Engineer: The target is a response regulator receiver protein from Cyanobacteriota.

Target sequence: MSTKRILLIDDEPDIQVLTQLSLELEANWKVITAASGREGIVLAESQIPDAILLDVMMPEMDGLSTLAKIKTNPKLKHIPVIFLTAKAQISDRKAFYEAGVKGVITKPFDTLTLASQISGFLGW

Starting minibinder: SMSLREAREEALRILKEGGFSETDARELVSVFEAASLERLEEYIEGLRKQNRAAYEAARVWLEYKRELAQ

Computed backbone of the complex, before any changes:
Amino acid sequence: MSTKRILLIDDEPDIQVLTQLSLELEANWKVITAASGREGIVLAESQIPDAILLDVMMPEMDGLSTLAKIKTNPKLKHIPVIFLTAKAQISDRKAFYEAGVKGVITKPFDTLTLASQISGFLGW
Amino acid sequence: SMSLREAREEALRILKEGGFSETDARELVSVFEAASLERLEEYIEGLRKQNRAAYEAARVWLEYKRELAQ
């Protein structure tokens, strides 16, 4: 299985460490972290990740605003986005899929299956 | 020598003292426990730069796994 490069956009340092360790130790993927939507867009443009994990609830620029910027950016609009979120209600999920994400992962997440969940959403 | 339960408890204590929530600490302990000795040995020094508590907890598991491998 080829190594994947994942961009995580999440302002919680503990989630950054947890996600990085889960994916790197479980799947030997590489994880790049950004603490804001603005930083995330810069890193996505320079690194061109295979997928973006995007927190919905961030200060200043939330995940829906960040998703909209990704989807309107010609360099980035092809990169699949999966929301990583505490918002798990059915109505939230429907709106997220209508906004164009490929999957929704609820925090807290199962670290031992995180890579397989991502792969399932993306067909990897 | 340290038992599995003792390794889990010591790693959990280190992570919580390092600021991880109970839930996140338990998930990290699960990741370290599931990792092979070889993967943990390869990864652990990079972790020192990223997060000291995670590094110290991983060291508990590295020592435990090395002892089992003998």
């Amino acid at each position: 299985m080829s190594t994947k490069r994942i961009l995580l956009i999440d302002d919680e340092p503990d989630i950054q460490v947890l996600t990085q360790l889960s994916l790197e130790l479980e799947a030997n993927w590489k994880v790049i972290t950004a603490a804001s939507g603005r930083e995330g867009i810069v890193l996505a443009e320079s690194q061109i990740p295979d997928a973006i994990l995007l927190d919905v609830m961030m200060p200043e620029m939330d995940g829906l605003s960040t998703l909209a910027k990704i989807k309107t950016n010609p360099k980035l609009k092809h990169i699949p986005v999966i929301f990583l979120t505490a918002k798990a209600q059915i109505s939230d999920r429907k709106a997220f899929y209508e906004a164009g994400v490929k999957g929704v992962i609820t925090k807290p997440f199962d670290t031992l299956t995180l890579a397989s969940q991502i792969s399932g959403f993306l067909g990897w | 020598s340290m038992s599995l339960r003792e390794a889990r408890e010591e790693a959990l204590r280190i992570l919580k003292e390092g600021g991880f929530s109970e839930t996140d600490a338990r998930e990290l302990v699960s990741v370290f426990e599931a990792a092979s000795l070889e993967r943990l040995e390869e990864y652990i020094e990079g972790l020192r730069k990223q997060n000291r508590a995670a590094y110290e907890a991983a060291r508990v598991w590295l020592e435990y796994k090395r002892e089992l491998a003998q």

Analyst: All structures and outcomes here are predictions, with no measured affinities behind them.

Engineer: How does E27T fare? Binder Glu27 touches target Leu18, hydrogen-bonds to Thr111 and sits near the like-charged Asp110.

Analyst: It is predicted to be deleterious. No reliable binding pose emerges, but threonine may be too short to replace glutamate's contacts.

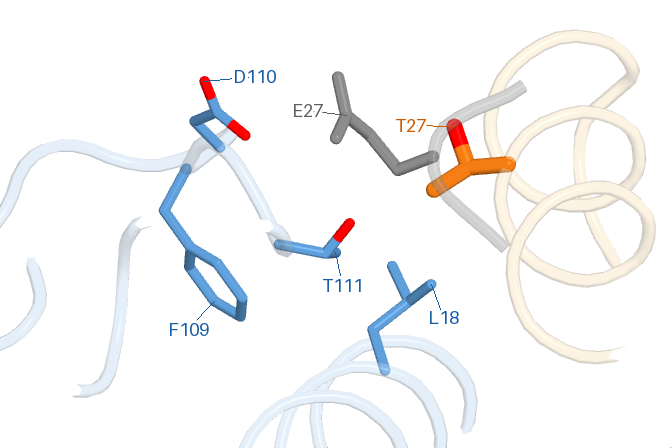
E27T is shown with the old side chain gray, the new one orange, and target Leu18, Asp110 and Thr111 blue. Here and below, any dashes link polar atoms that lie close in one sampled model; the description keeps to bonds found in a majority of the models.

Engineer: And V31L/N51I? Binder Val31 meets target Leu21, Ser22, Leu25 and Thr111, while loop residue Asn51 touches target Val17.

Analyst: Computed binding goes down. The binder's placement is uncertain, and neither mutation can be blamed alone.

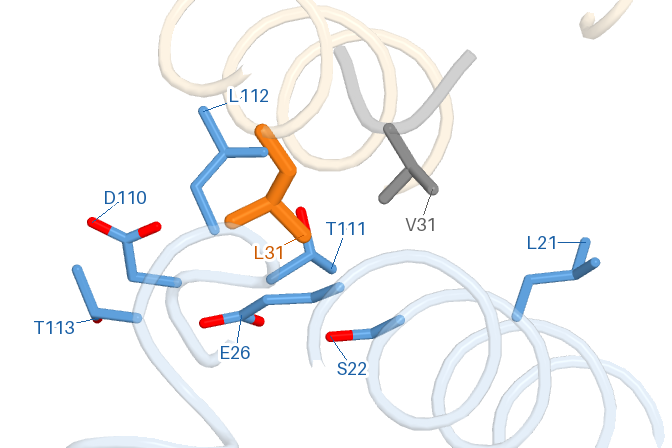
V31L, overlaid on the earlier pose, appears near target Leu21, Ser22 and Thr111.

Engineer: What about L28Y/R39Y? Binder Leu28 lies against target Leu18 and Leu21; Arg39 hydrogen-bonds to target Asn28 and the Glu24 backbone.

Analyst: This candidate is inferior by the score. Without a dependable pose, contacts cannot explain why.

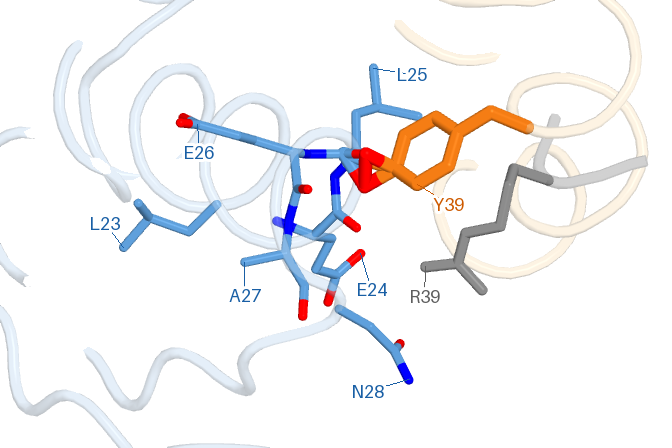
R39Y is shown with target Glu24, Leu25 and Asn28.

Engineer: F20L changes a binder loop residue touching target Asp14 and Val17. What happens?

Analyst: It is predicted to be neutral. Leucine keeps only the Asp14 contact, so the ring's contact with Val17 seems dispensable here.

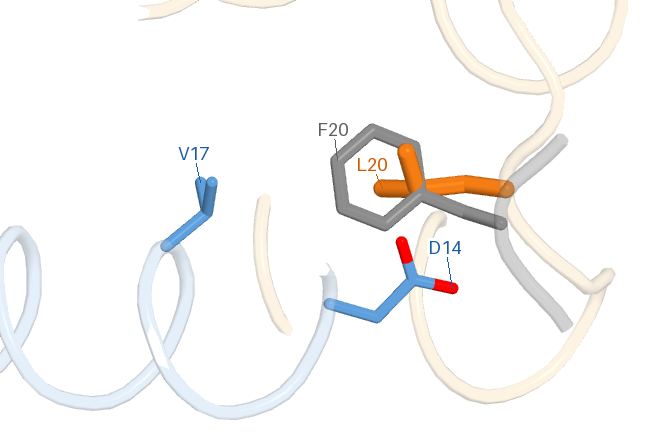
F20L appears beside target Asp14 and Val17.

Engineer: And N51R, where asparagine rests against target Val17?

Analyst: That is a predicted loss, with no trustworthy pose. A long, charged side chain may suit this nonpolar neighbor poorly.

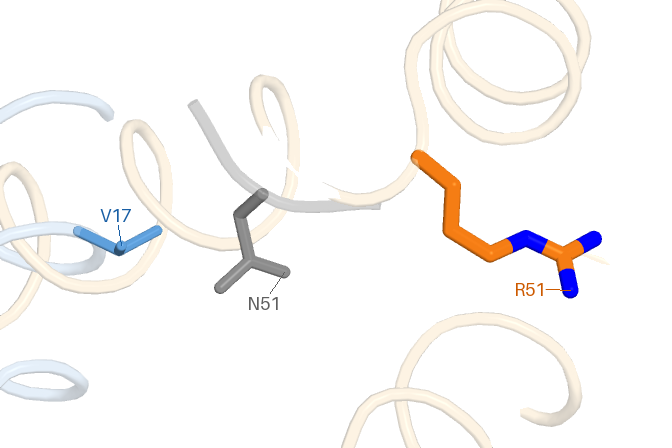
N51R, overlaid on the earlier pose, appears with target Val17.

Engineer: E27R reverses the charge of the glutamate beside target Leu18, Asp110 and Thr111. Does that matter?

Analyst: Computed binding is about unchanged, so the start remains the baseline. Arginine touches target Leu18 and Thr111 and hydrogen-bonds to the Phe109 backbone. Reach may matter more than charge here.

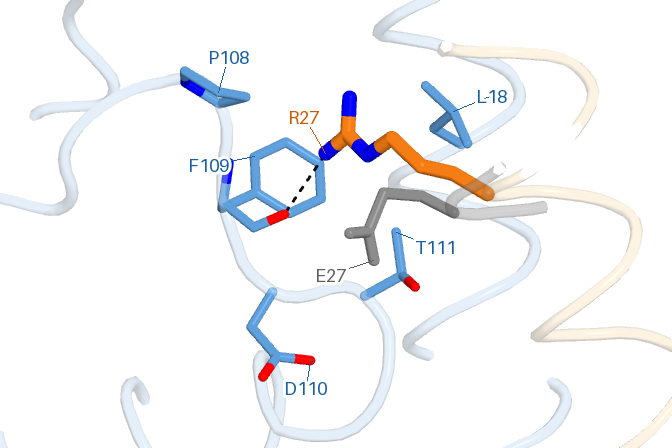
E27R is shown with target Leu18, Phe109, Asp110 and Thr111.

Engineer: What of S30K? That serine, in the binder's second helix, only grazes target Leu112.

Analyst: It brings a large predicted gain and becomes the baseline. Lysine forms a salt bridge with target Asp110 and lies against Leu112. Its charged tip and long hydrocarbon stem probably suit these adjacent acidic and nonpolar residues.

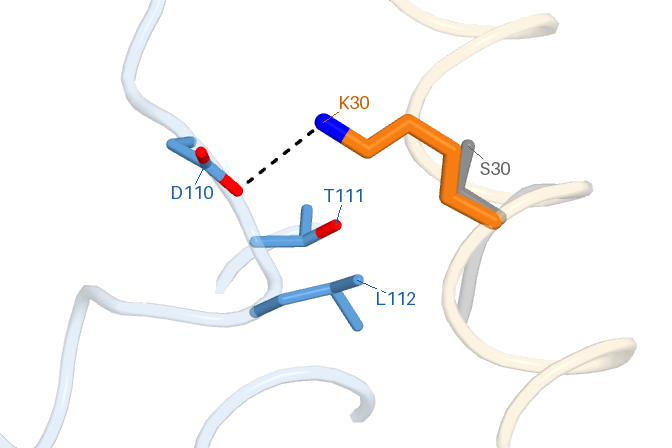
S30K appears with target Asp110, Thr111 and Leu112.

Engineer: R39F replaces the third-helix arginine bonded to target Asn28 and the Glu24 backbone. The result?

Analyst: It is expected to reduce affinity. The ring meets target Leu21, Glu24 and Leu25, but cannot make those hydrogen bonds, and binder Phe20, Leu28 and Ala35 lose contacts. These costs may outweigh the new packing on this baseline.

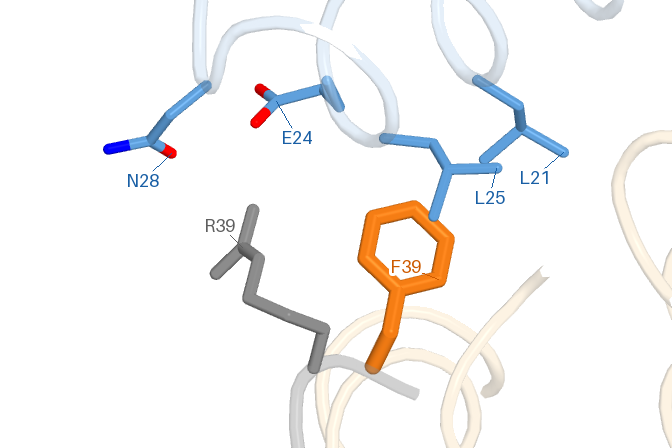
R39F is shown with target Leu21, Glu24, Leu25 and Asn28.

Engineer: And Y43K? Binder Tyr43 touches target Leu21 and Leu25 and hydrogen-bonds to Glu24.

Analyst: Computed binding goes up, and the mutation is kept. Lysine touches target Glu24 and Leu25, while binder Arg39 shifts its hydrogen bonding toward the target's Leu25 backbone. Positive charge near Glu24 may help, although no salt bridge appears in this candidate.

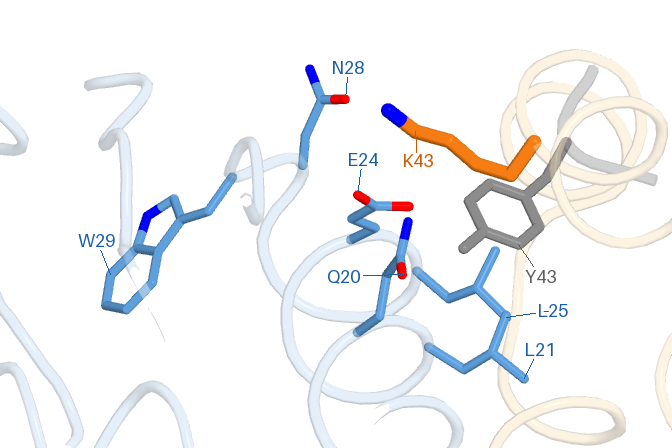
Y43K appears beside target Leu21, Glu24 and Leu25.

Engineer: How about E27W/R39H? Binder Glu27 hydrogen-bonds to target Thr111, and Arg39 now to the target backbone at Leu25 and Glu26.

Analyst: The pair is far inferior by the score. Tryptophan contacts target Leu18, Asp110 and Thr111 but hydrogen-bonds only through its backbone, and histidine holds only target Leu25. Binder Lys30 also loses its salt bridge. Lost polar contacts are a plausible cause, though neither mutation is isolated.

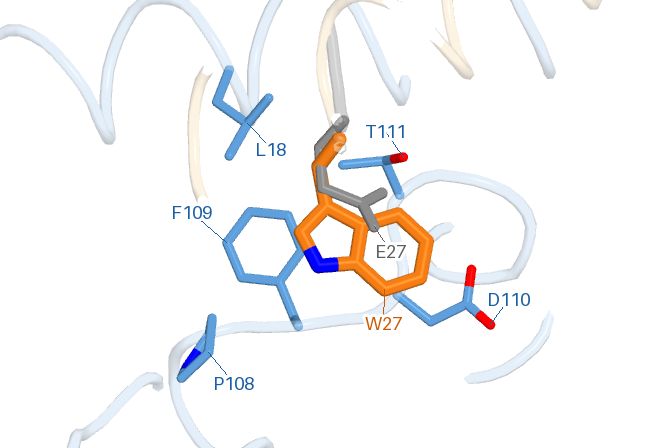
E27W is shown with target Leu18, Asp110 and Thr111.

Engineer: K30Y changes the lysine contacting target Asp110 and Leu112. What follows?

Analyst: Computed binding falls sharply. Tyrosine forms no salt bridge and merely brushes Leu112, while binder Glu27 loses some bonds to target Thr111. Bulk apparently cannot replace a flexible positive side chain.

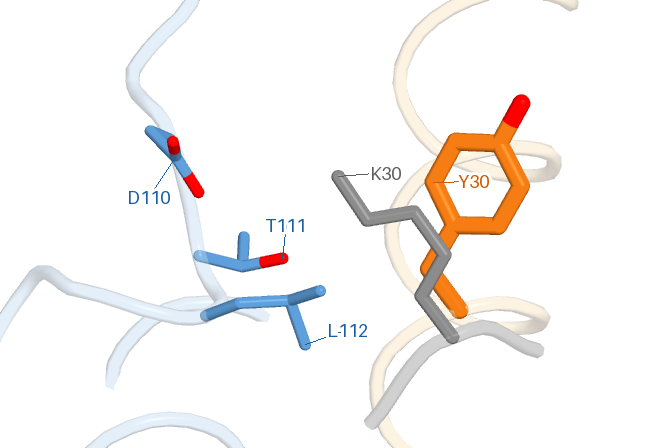
K30Y appears with target Asp110, Thr111 and Leu112.

Engineer: What about V31L alone? The valine currently touches target Leu21, Leu25, Glu26 and Leu112.

Analyst: It is predicted to be deleterious. Leucine meets target Leu21, Ser22, Leu25 and Thr111, so the contacts offer no clear explanation. Compact valine may simply fit better.

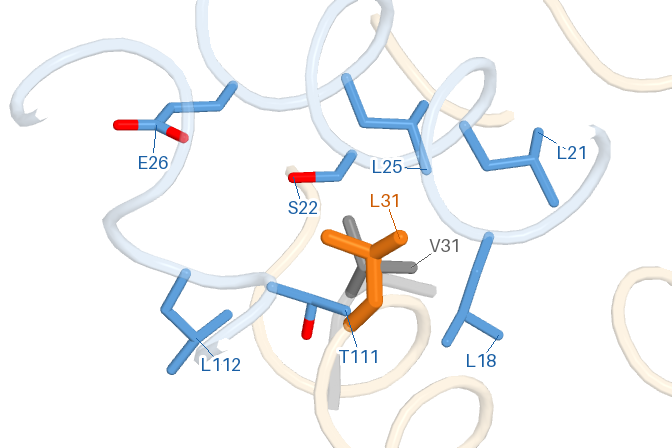
V31L is shown among target Leu21, Ser22, Leu25 and Thr111.

Engineer: And F20W/R39F? Binder Phe20 touches target Asp14 and Val17; Arg39 contacts target Leu25, Glu26 and Asn28.

Analyst: Together they are predicted to be beneficial, and both enter the baseline. Tryptophan hydrogen-bonds to target Asp14 and covers Val17 and Leu18. Phenylalanine meets target Leu21, Glu24 and Leu25, and binder Lys43 gains a salt bridge to Glu24. Since R39F alone is a predicted loss alongside binder Tyr43, either tryptophan compensates or Lys43 changes what position 39 prefers.

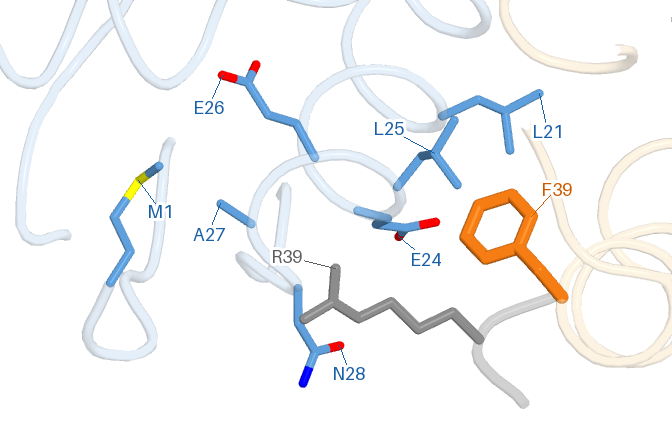
R39F appears with target Leu21, Glu24 and Leu25.

Engineer: What does F39N do to that ring's site against target Leu21, Glu24 and Leu25?

Analyst: The predicted loss is large. Asparagine reaches only Leu25, suggesting that a short polar group covers this leucine patch poorly.

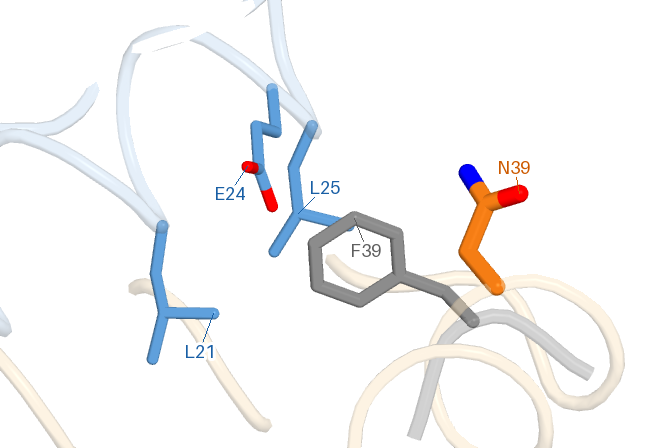
F39N is shown beside target Leu21, Glu24 and Leu25.

Engineer: And W20K, where tryptophan spans target Asp14, Val17 and Leu18?

Analyst: It is expected to reduce affinity greatly. Lysine forms a salt bridge with Asp14 but leaves Val17 and Leu18, and binder Asp24 again sits near the like-charged target Asp14. The ion pair probably cannot repay the lost nonpolar contact.

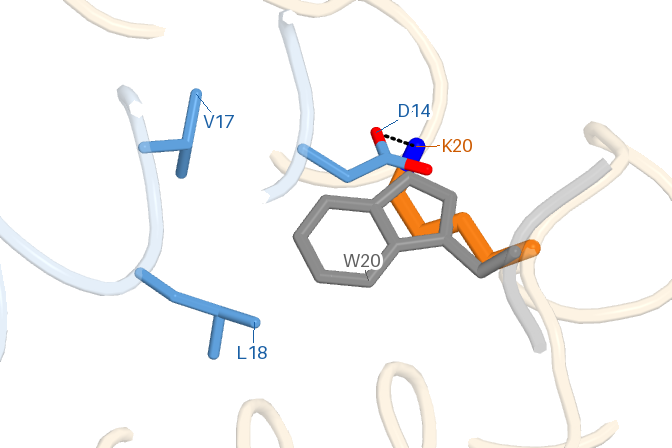
W20K appears with target Asp14, Val17 and Leu18.

Engineer: How does D24Y do? Binder Asp24 touches target Leu18.

Analyst: The prediction is neutral, so aspartate stays. Tyrosine keeps Leu18 and adds target Ile15 and Pro108, showing that more contact need not improve computed binding.

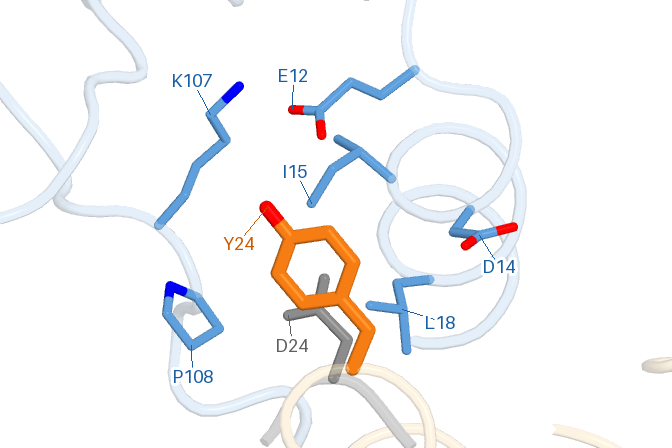
D24Y is shown with target Ile15, Leu18 and Pro108.

Engineer: What about L28M/L47P? Binder Leu28 touches target Leu18, and Leu47 rests on target Val17 and Leu21.

Analyst: Computed binding goes down steeply. Methionine reaches target Val17, Leu18 and Leu21, but proline makes no lasting contact. Lacking a backbone amide hydrogen, proline may distort the binder's third helix, though the two effects cannot be separated.

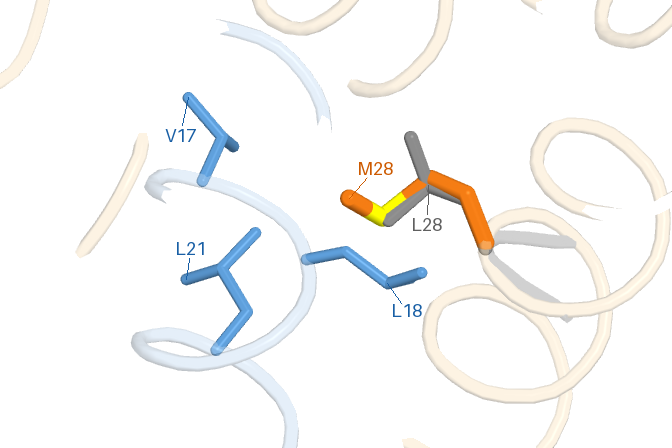
L28M appears beside target Val17, Leu18 and Leu21.

Engineer: Which candidate ranks highest overall?

Analyst: The one carrying F20W/S30K/R39F/Y43K, which is far superior to the start by the score.

Its sequence: SMSLREAREEALRILKEGGWSETDARELVKVFEAASLEFLEEKIEGLRKQNRAAYEAARVWLEYKRELAQ

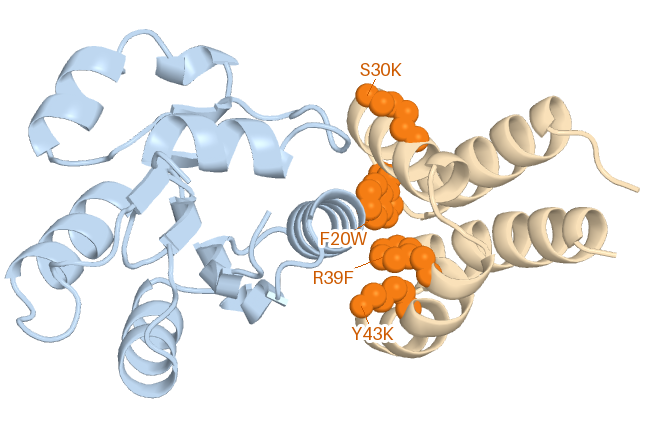
The final complex shows the target in pale blue, the binder in pale orange, and side chains differing from the start as orange spheres.

Engineer: So what does this target want from a binder?

Analyst: The predictions favor nonpolar cover for the target helix bearing Val17, Leu18, Leu21 and Leu25, with polar partners for the surrounding acids. Binder Trp20, Leu28, Val31, Phe39 and Leu47 supply that cover, with Trp20 also hydrogen-bonding to target Asp14. Phe39 is supported only in the company of binder Trp20 and Lys43.

Lysine is favored at binder position 30, facing target Asp110 and Leu112, and at 43, facing target Glu24. Position 27 appears to want a long polar side chain of either charge near target Thr111, while 24 accepts aspartate or tyrosine.

The predictions argue against threonine at binder position 27, tyrosine at 30, leucine at 31, asparagine at 39, arginine at 51 and probably proline at 47. They also disfavor lysine at 20, where a salt bridge comes at the cost of nonpolar packing.